Q: The target is the G8 domain of human cell surface hyaluronidase CEMIP2: RNWDPGQDSAKQVVIKEGDMLRLTSDATVHSIVIQDGGLLVFGDNKDGSRNITLRTHYILIQDGGALHIGAEKCRYKSKATITLYGKSDEGESMPTFGKKFIGVEAGGTLELHGARKASWTLLAR

The starting design is a 63-residue minibinder: GGKISVDKNGKLYVKPDDGSPEKEFDAKKVEITYDEEKQTLVIKDKDTGEEVELPVDNVIIIQ

The predicted pose of the binder on its target:
């Protein structure tokens, strides 16, 4: 389903139980955990004009979770930006991950299939 | 670009889109970060320091 969370820096998002969220616009959340059949997909369009920025402290992909930006046979044409912000986790009260990261645990999948940009000197060869 | 997946046995696979061989890691020890200078996603084994880089082009990660 389409997912348009807006700007909510206090919200932790947990995607699970076969939920598929398709990010369709810029978003700010506190953190994202994807597990148990959950899927986060970045929306795209035919002309590559959908530039989406996702701001979050971290993305943790756990057992059964997946994050897709594009696919091997349908490459992502727009620009996808993931901004990892994590100033609040610098307080040493955070035990394991107190920082900005993208983590993949057992059972998780991360697919990043962007359109390769090549300089024209490479293309002329 | 490429695919990063972890099976139920804890094996992490990195399969680049450029046809390079798939690479295996222990998923419980892997951290994925972004190298801004190279515009690459860095997959690193936290115990051994072994890493592989995955070019991500129009997927941008700002830390």
């Amino acid at each position: 389903r389409n997912w348009d969370p807006g700007q909510d820096s206090a919200k932790q998002v947990v995607i699970k139980e076969g939920d598929m969220l398709r990010l369709t616009s810029d978003a700010t959340v506190h953190s994202i955990v994807i597990q148990d059949g959950g899927l986060l997909v970045f929306g795209d369009n035919k002309d590559g004009s959908r530039n989406i920025t996702l701001r979050t402290h971290y993305i943790l992909i756990q057992d059964g979770g997946a994050l897709h930006i594009g696919a091997e046979k349908c490459r992502y044409k727009s620009k996808a930006t993931i901004t990892l912000y994590g100033k609040s986790d610098e307080g040493e009260s955070m035990p394991t991950f107190g920082k900005k990261f993208i983590g993949v645990e057992a059972g998780g999948t991360l697919e990043l299939h962007g359109a390769r940009k090549a300089s024209w000197t490479l293309l002329a060869r | 670009g490429g695919k990063i997946s972890v099976d139920k046995n804890g094996k992490l696979y990195v399969k680049p889109d450029d046809g390079s061989p798939e690479k295996e890691f222990d998923a419980k020890k892997v951290e994925i970060t972004y190298d801004e200078e190279k515009q690459t996603l860095v997959i690193k084994d936290k115990d051994t320091g072994e890493e592989v880089e995955l070019p991500v082009d129009n997927v941008i990660i700002i830390q």

How does it sit on the target?

A: All structures and binding effects here are computed estimates that experiments would have to confirm. The binder pairs its first and last strands with target strands through backbone hydrogen bonds. Binder G2, I4 and V6 run along the target from L112 to G107, while binder N58, I60 and I62 pair with target A80, I82 and L84. Binder K8 and D17 form salt bridges with target D63 and R75, respectively.

Q: Take that as the reference, to be replaced whenever a variant does better. Would a binder with the mutations K3Y and I61W lose grip on the target?

A: Yes, its predicted grip loosens greatly. In the reference, binder K3 rests on target T109 and E111, and binder I61 grazes target I82, L84 and I102. The variant has no reliable placement. Tryptophan may be too bulky there, but neither mutation is tested alone.

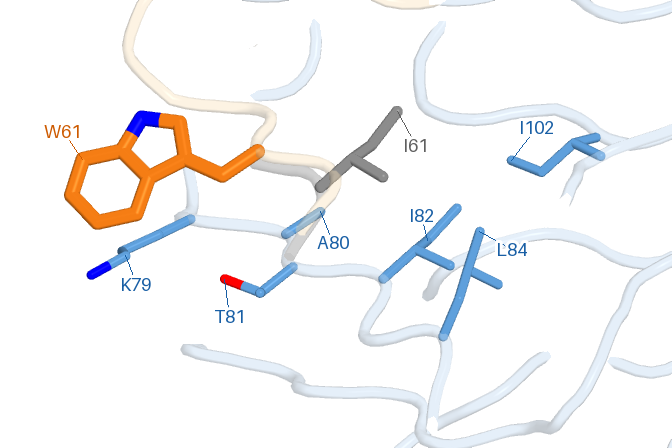
Binder I61W near target I82, L84 and I102, with the old side chain gray, the new one orange and target residues blue. In every panel, a dashed line is a polar contact in that particular model; the text goes by what most predictions agree on, which may be fewer bonds.

Q: Choose one label for I4Q, S5N, V30I and I60L together: beneficial, detrimental or neutral.

A: Strongly detrimental in the prediction, with no convincing bound arrangement. Binder I4, S5 and I60 normally lie against target L110, T109 and K79/T81, respectively, while binder V30 makes no lasting contact. Polar glutamine beside a hydrophobic leucine is a plausible cause, though the others may contribute.

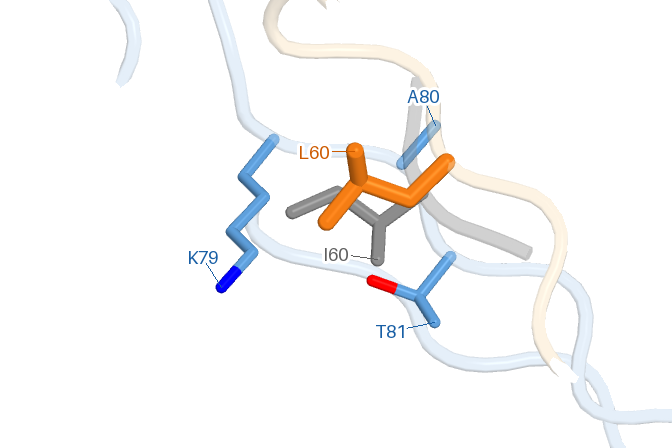
Binder I60L beside target K79, A80 and T81.

Q: What do V59I and I60R do to affinity?

A: They raise predicted affinity slightly, and this variant becomes the reference. Binder V59 touches target I69, whereas the larger isoleucine also reaches A80, L112 and G114, perhaps filling a hydrophobic space better. Binder R60 keeps the backbone pairing and hydrogen-bonds to target T81, but sits near the like charge of target K79. The credit cannot be divided.

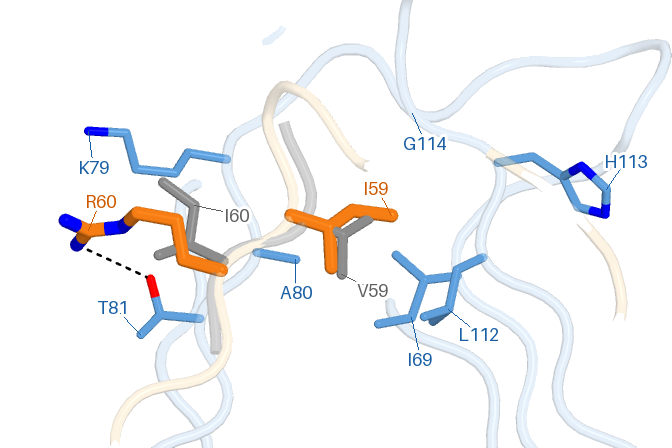
Binder V59I and I60R among target I69, K79, T81 and L112.

Q: Would a variant with K3H, K8F, E31L and N58D lose grip?

A: Yes, its modelled grip loosens sharply, and it cannot be placed with confidence. Binder N58 hydrogen-bonds to the target backbone at Y76, S78 and A115, and aspartate lacks its side-chain donor. K8F also removes the charge that pairs with target D63. Either could matter, as could the changes at binder K3 and the noncontacting E31.

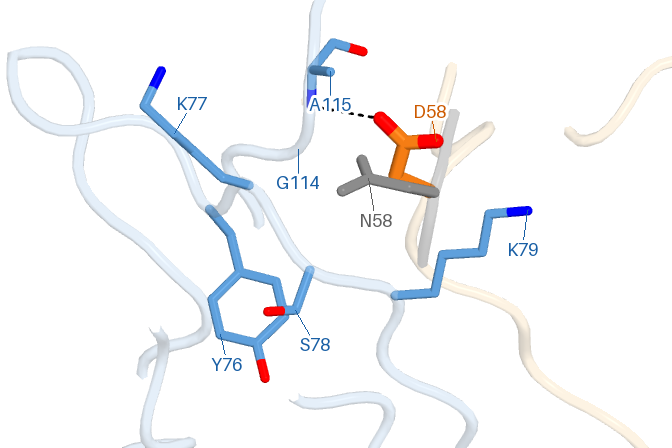
Binder N58D near target Y76, S78 and A115.

Q: Is V6I beneficial, detrimental or neutral?

A: Detrimental to predicted binding, so valine stays. Both side chains lie against target V104, E105 and A106 with the same backbone pairing. Elsewhere, binder I4 loses its packing against target L110, despite gains such as a salt bridge from binder K15 to target E72. The extra bulk may disturb how the strand sits.

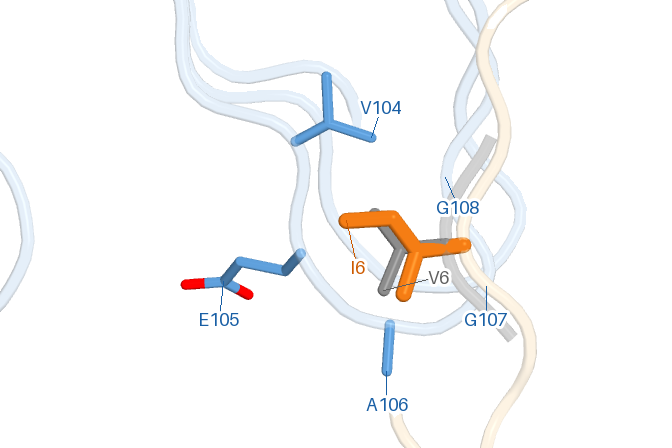
Binder V6I beside target V104, E105 and A106.

Q: How do D57E and I59E affect affinity?

A: They lower expected affinity greatly, leaving no trustworthy pose. In the reference, binder D57 leans on target A115 and R116, and binder I59 nestles among target I69, A80, L112 and G114. Burying a charge in that nonpolar patch is the likelier problem, although D57E is not ruled out.

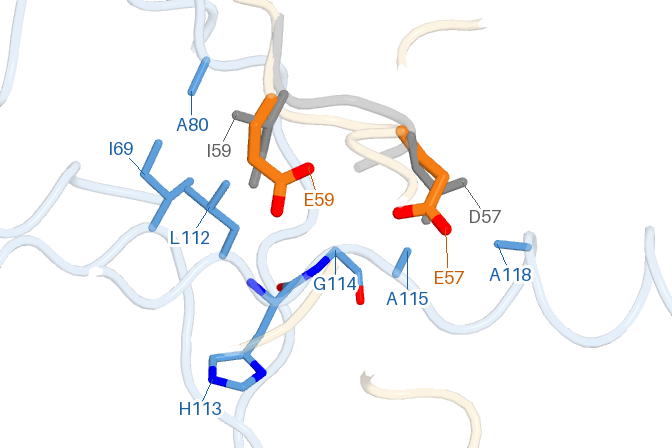
Binder I59E and D57E near target I69, A80, L112 and A115.

Q: Would K3F with V56A loosen the grip?

A: No, the computed grip stays about the same, and the reference is kept. The pose shifts, however. Binder F3 meets target H113 instead of T109 and E111, while binder A56 loses valine's contact with target L112. Binder G2 and I4 now pair with target G114 and L112, a slide of two residues that may compensate for the losses.

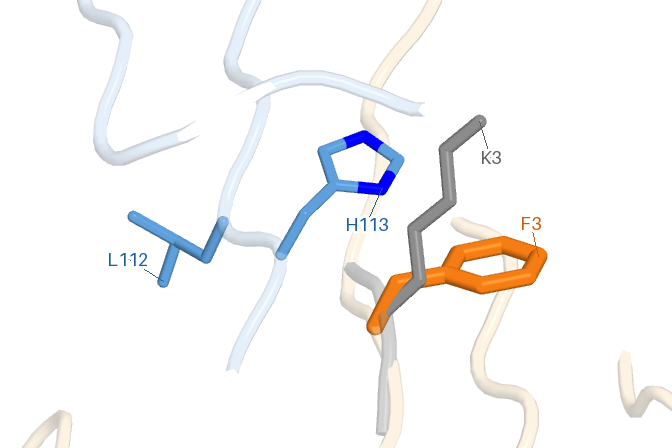
Binder K3F near target L112 and H113, with the old binder laid onto the new pose.

Q: Which label fits K3R with I32M?

A: Beneficial, by the prediction, and both enter the reference. Binder R3 lies across target T109 and E111 as lysine does, and binder M32 brushes target I102, where isoleucine has no stable contact. A long, positive side chain plausibly suits the nearby glutamate, but these small contact changes do not explain the gain.

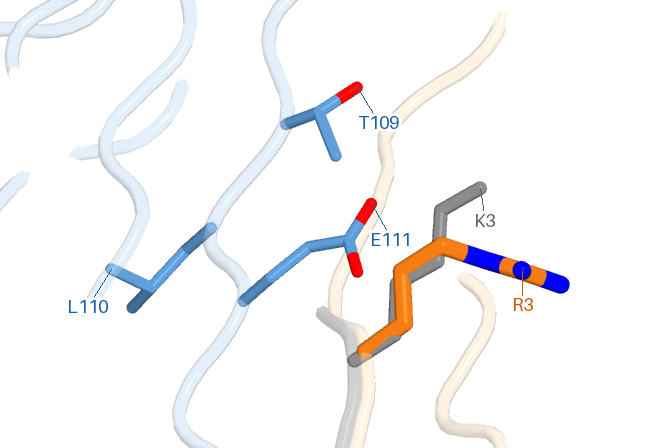
Binder K3R beside target T109, L110 and E111.

Q: What does P16L do to affinity?

A: It raises modelled affinity slightly and is carried forward. Neither residue at binder position 16 holds a contact with the target. Proline lacks the backbone NH used in sheet pairing, so leucine may suit the binder's second strand better.

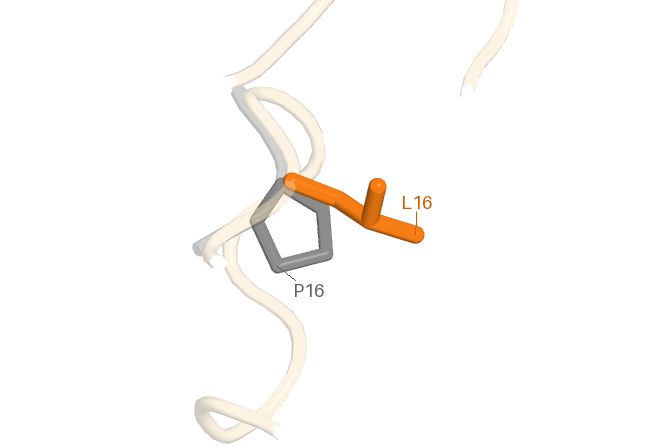
Binder P16L, with no target residue close enough to be drawn.

Q: If S5T, T40A, V56T and D57G were made together, would the binder lose grip?

A: No, its predicted grip tightens slightly, and all are kept. Binder T5 retains serine's contact with target T109, and threonine generally favors strands. Binder position 40 stays off the interface. Binder T56 and G57 only skim target L112 and A115, where their predecessors pack, while binder N58 gains a hydrogen bond to the backbone of target K77. The loop may settle more easily, but no mutation is isolated.

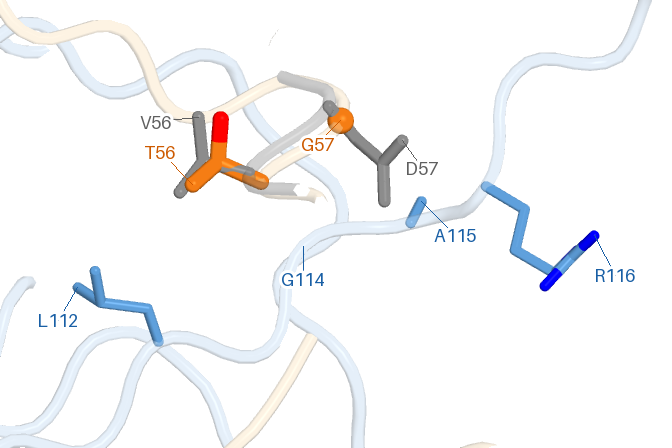
Binder D57G and V56T near target L112, G114, A115 and R116.

Q: How would you label I4T with G57I?

A: Severely detrimental to predicted binding, with no dependable pose. Threonine would offer target L110 less hydrophobic surface than binder I4 does. Isoleucine could also strain the loop where binder G57 lightly meets target A115. Either might be responsible.

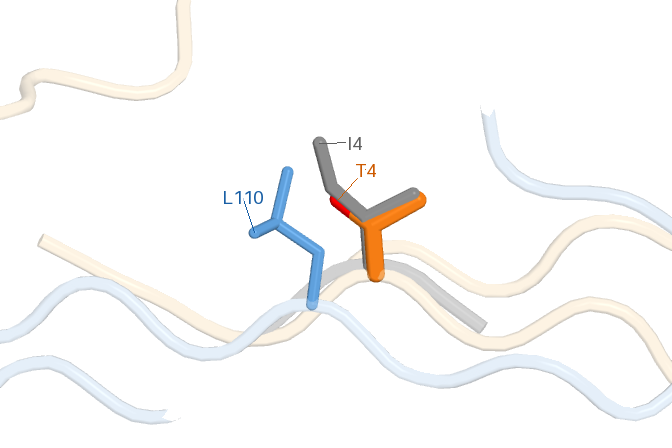
Binder I4T beside target L110.

Q: What happens to affinity with G2N?

A: Computed affinity falls steeply, so glycine stays. The backbone bond to target L112 survives, but binder D17 and N58 lose hydrogen bonds to target H113 and K77. Binder R3 gains a salt bridge to target E72, and binder L54 meets target L112. This mixed exchange hardly explains so large a drop; perhaps the position needs glycine's small size or flexibility.

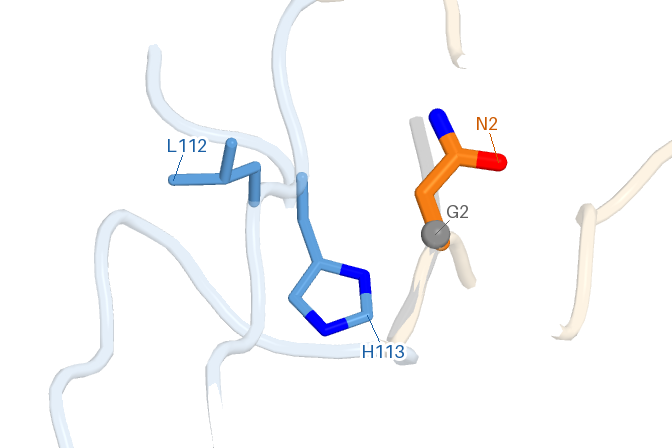
Binder G2N beside target L112 and H113.

Q: Would the variant with G2A and I4L lose grip?

A: Yes, its expected grip is far looser. Both positions keep their backbone bonds, but binder L4 lacks isoleucine's packing against target L110. Side-chain shape may matter there, or losing binder G2 may again be costly.

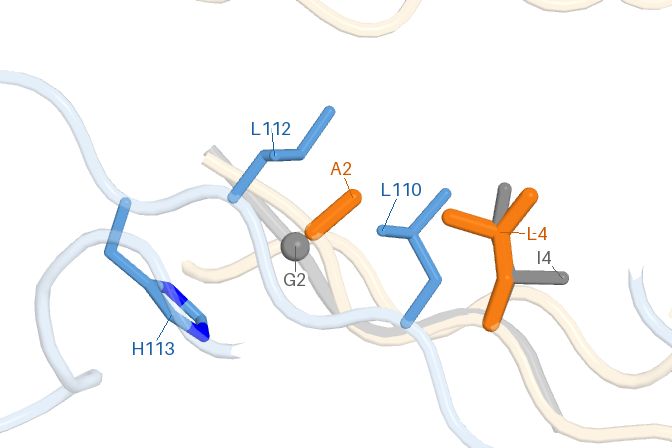
Binder G2A and I4L along target L110, L112 and H113.

Q: Beneficial, detrimental or neutral: Q39H with Q63V?

A: Detrimental, as modelled, so neither is kept. Binder Q39 hydrogen-bonds to target K117, and histidine loses that contact. Binder Q63 rests on target L84 and hydrogen-bonds with K100, while valine only grazes them. Glutamine's reach and polar tip may be useful at either site.

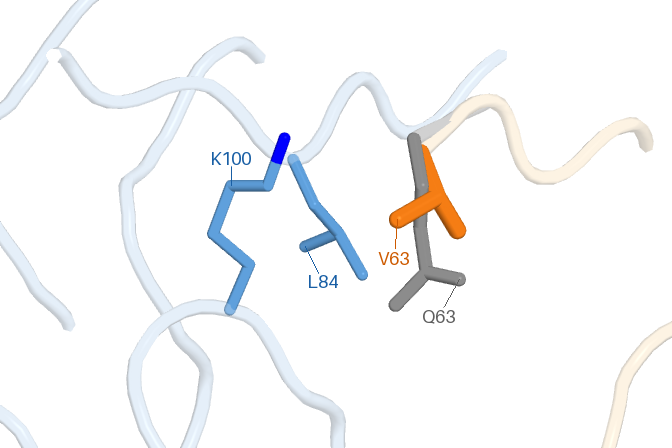
Binder Q63V near target L84 and K100.

Q: What do Y34F and K44R do to affinity?

A: They raise predicted affinity slightly, and both join the reference. Neither position consistently touches the target, before or after. The backbone of binder G2 gains a hydrogen bond to target H113, while the binder's N58 side chain loses those to target Y76, S78 and A115. The contacts leave the gain unexplained.

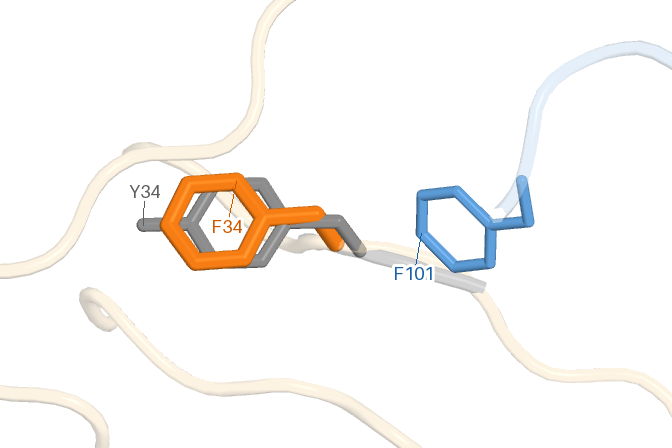
Binder Y34F with target F101.

Q: Which design comes out best overall?

A: The one carrying K3R, S5T, P16L, I32M, Y34F, T40A, K44R, V56T, D57G, V59I and I60R: GGRITVDKNGKLYVKLDDGSPEKEFDAKKVEMTFDEEKQALVIRDKDTGEEVELPTGNIRIIQ

It is predicted to bind far better than the start, with moderate confidence in its interface.

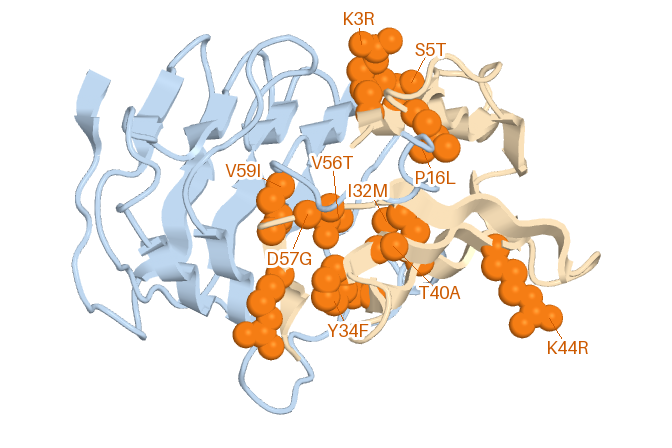
The final complex, with the target pale blue, the binder pale orange and side chains that differ from the start as orange spheres.

Q: So what does this target want from a binder?

A: The predictions favor backbone pairing by both terminal strands, through binder positions 2, 4 and 6 on one side and 60 and 62, with loop residue 58, on the other. In the first strand, they favor glycine at 2, isoleucine at 4 against target L110, and valine at 6 against target V104 to A106. Position 3 is more tolerant, with arginine in the best design.

At the other end, they favor a hydrophobic residue such as isoleucine at 59, facing target I69, A80 and L112, and retaining the binder's hydrogen-bonding amides at 39, 58 and 63. Away from the interface, replacing the strand proline helps slightly.

The clearest things to avoid are asparagine at 2 and isoleucine at 6, each tested alone. Combined mutations also argue, less directly, against polar residues or leucine at 4, negative charge at 58 or 59, and tryptophan at 61.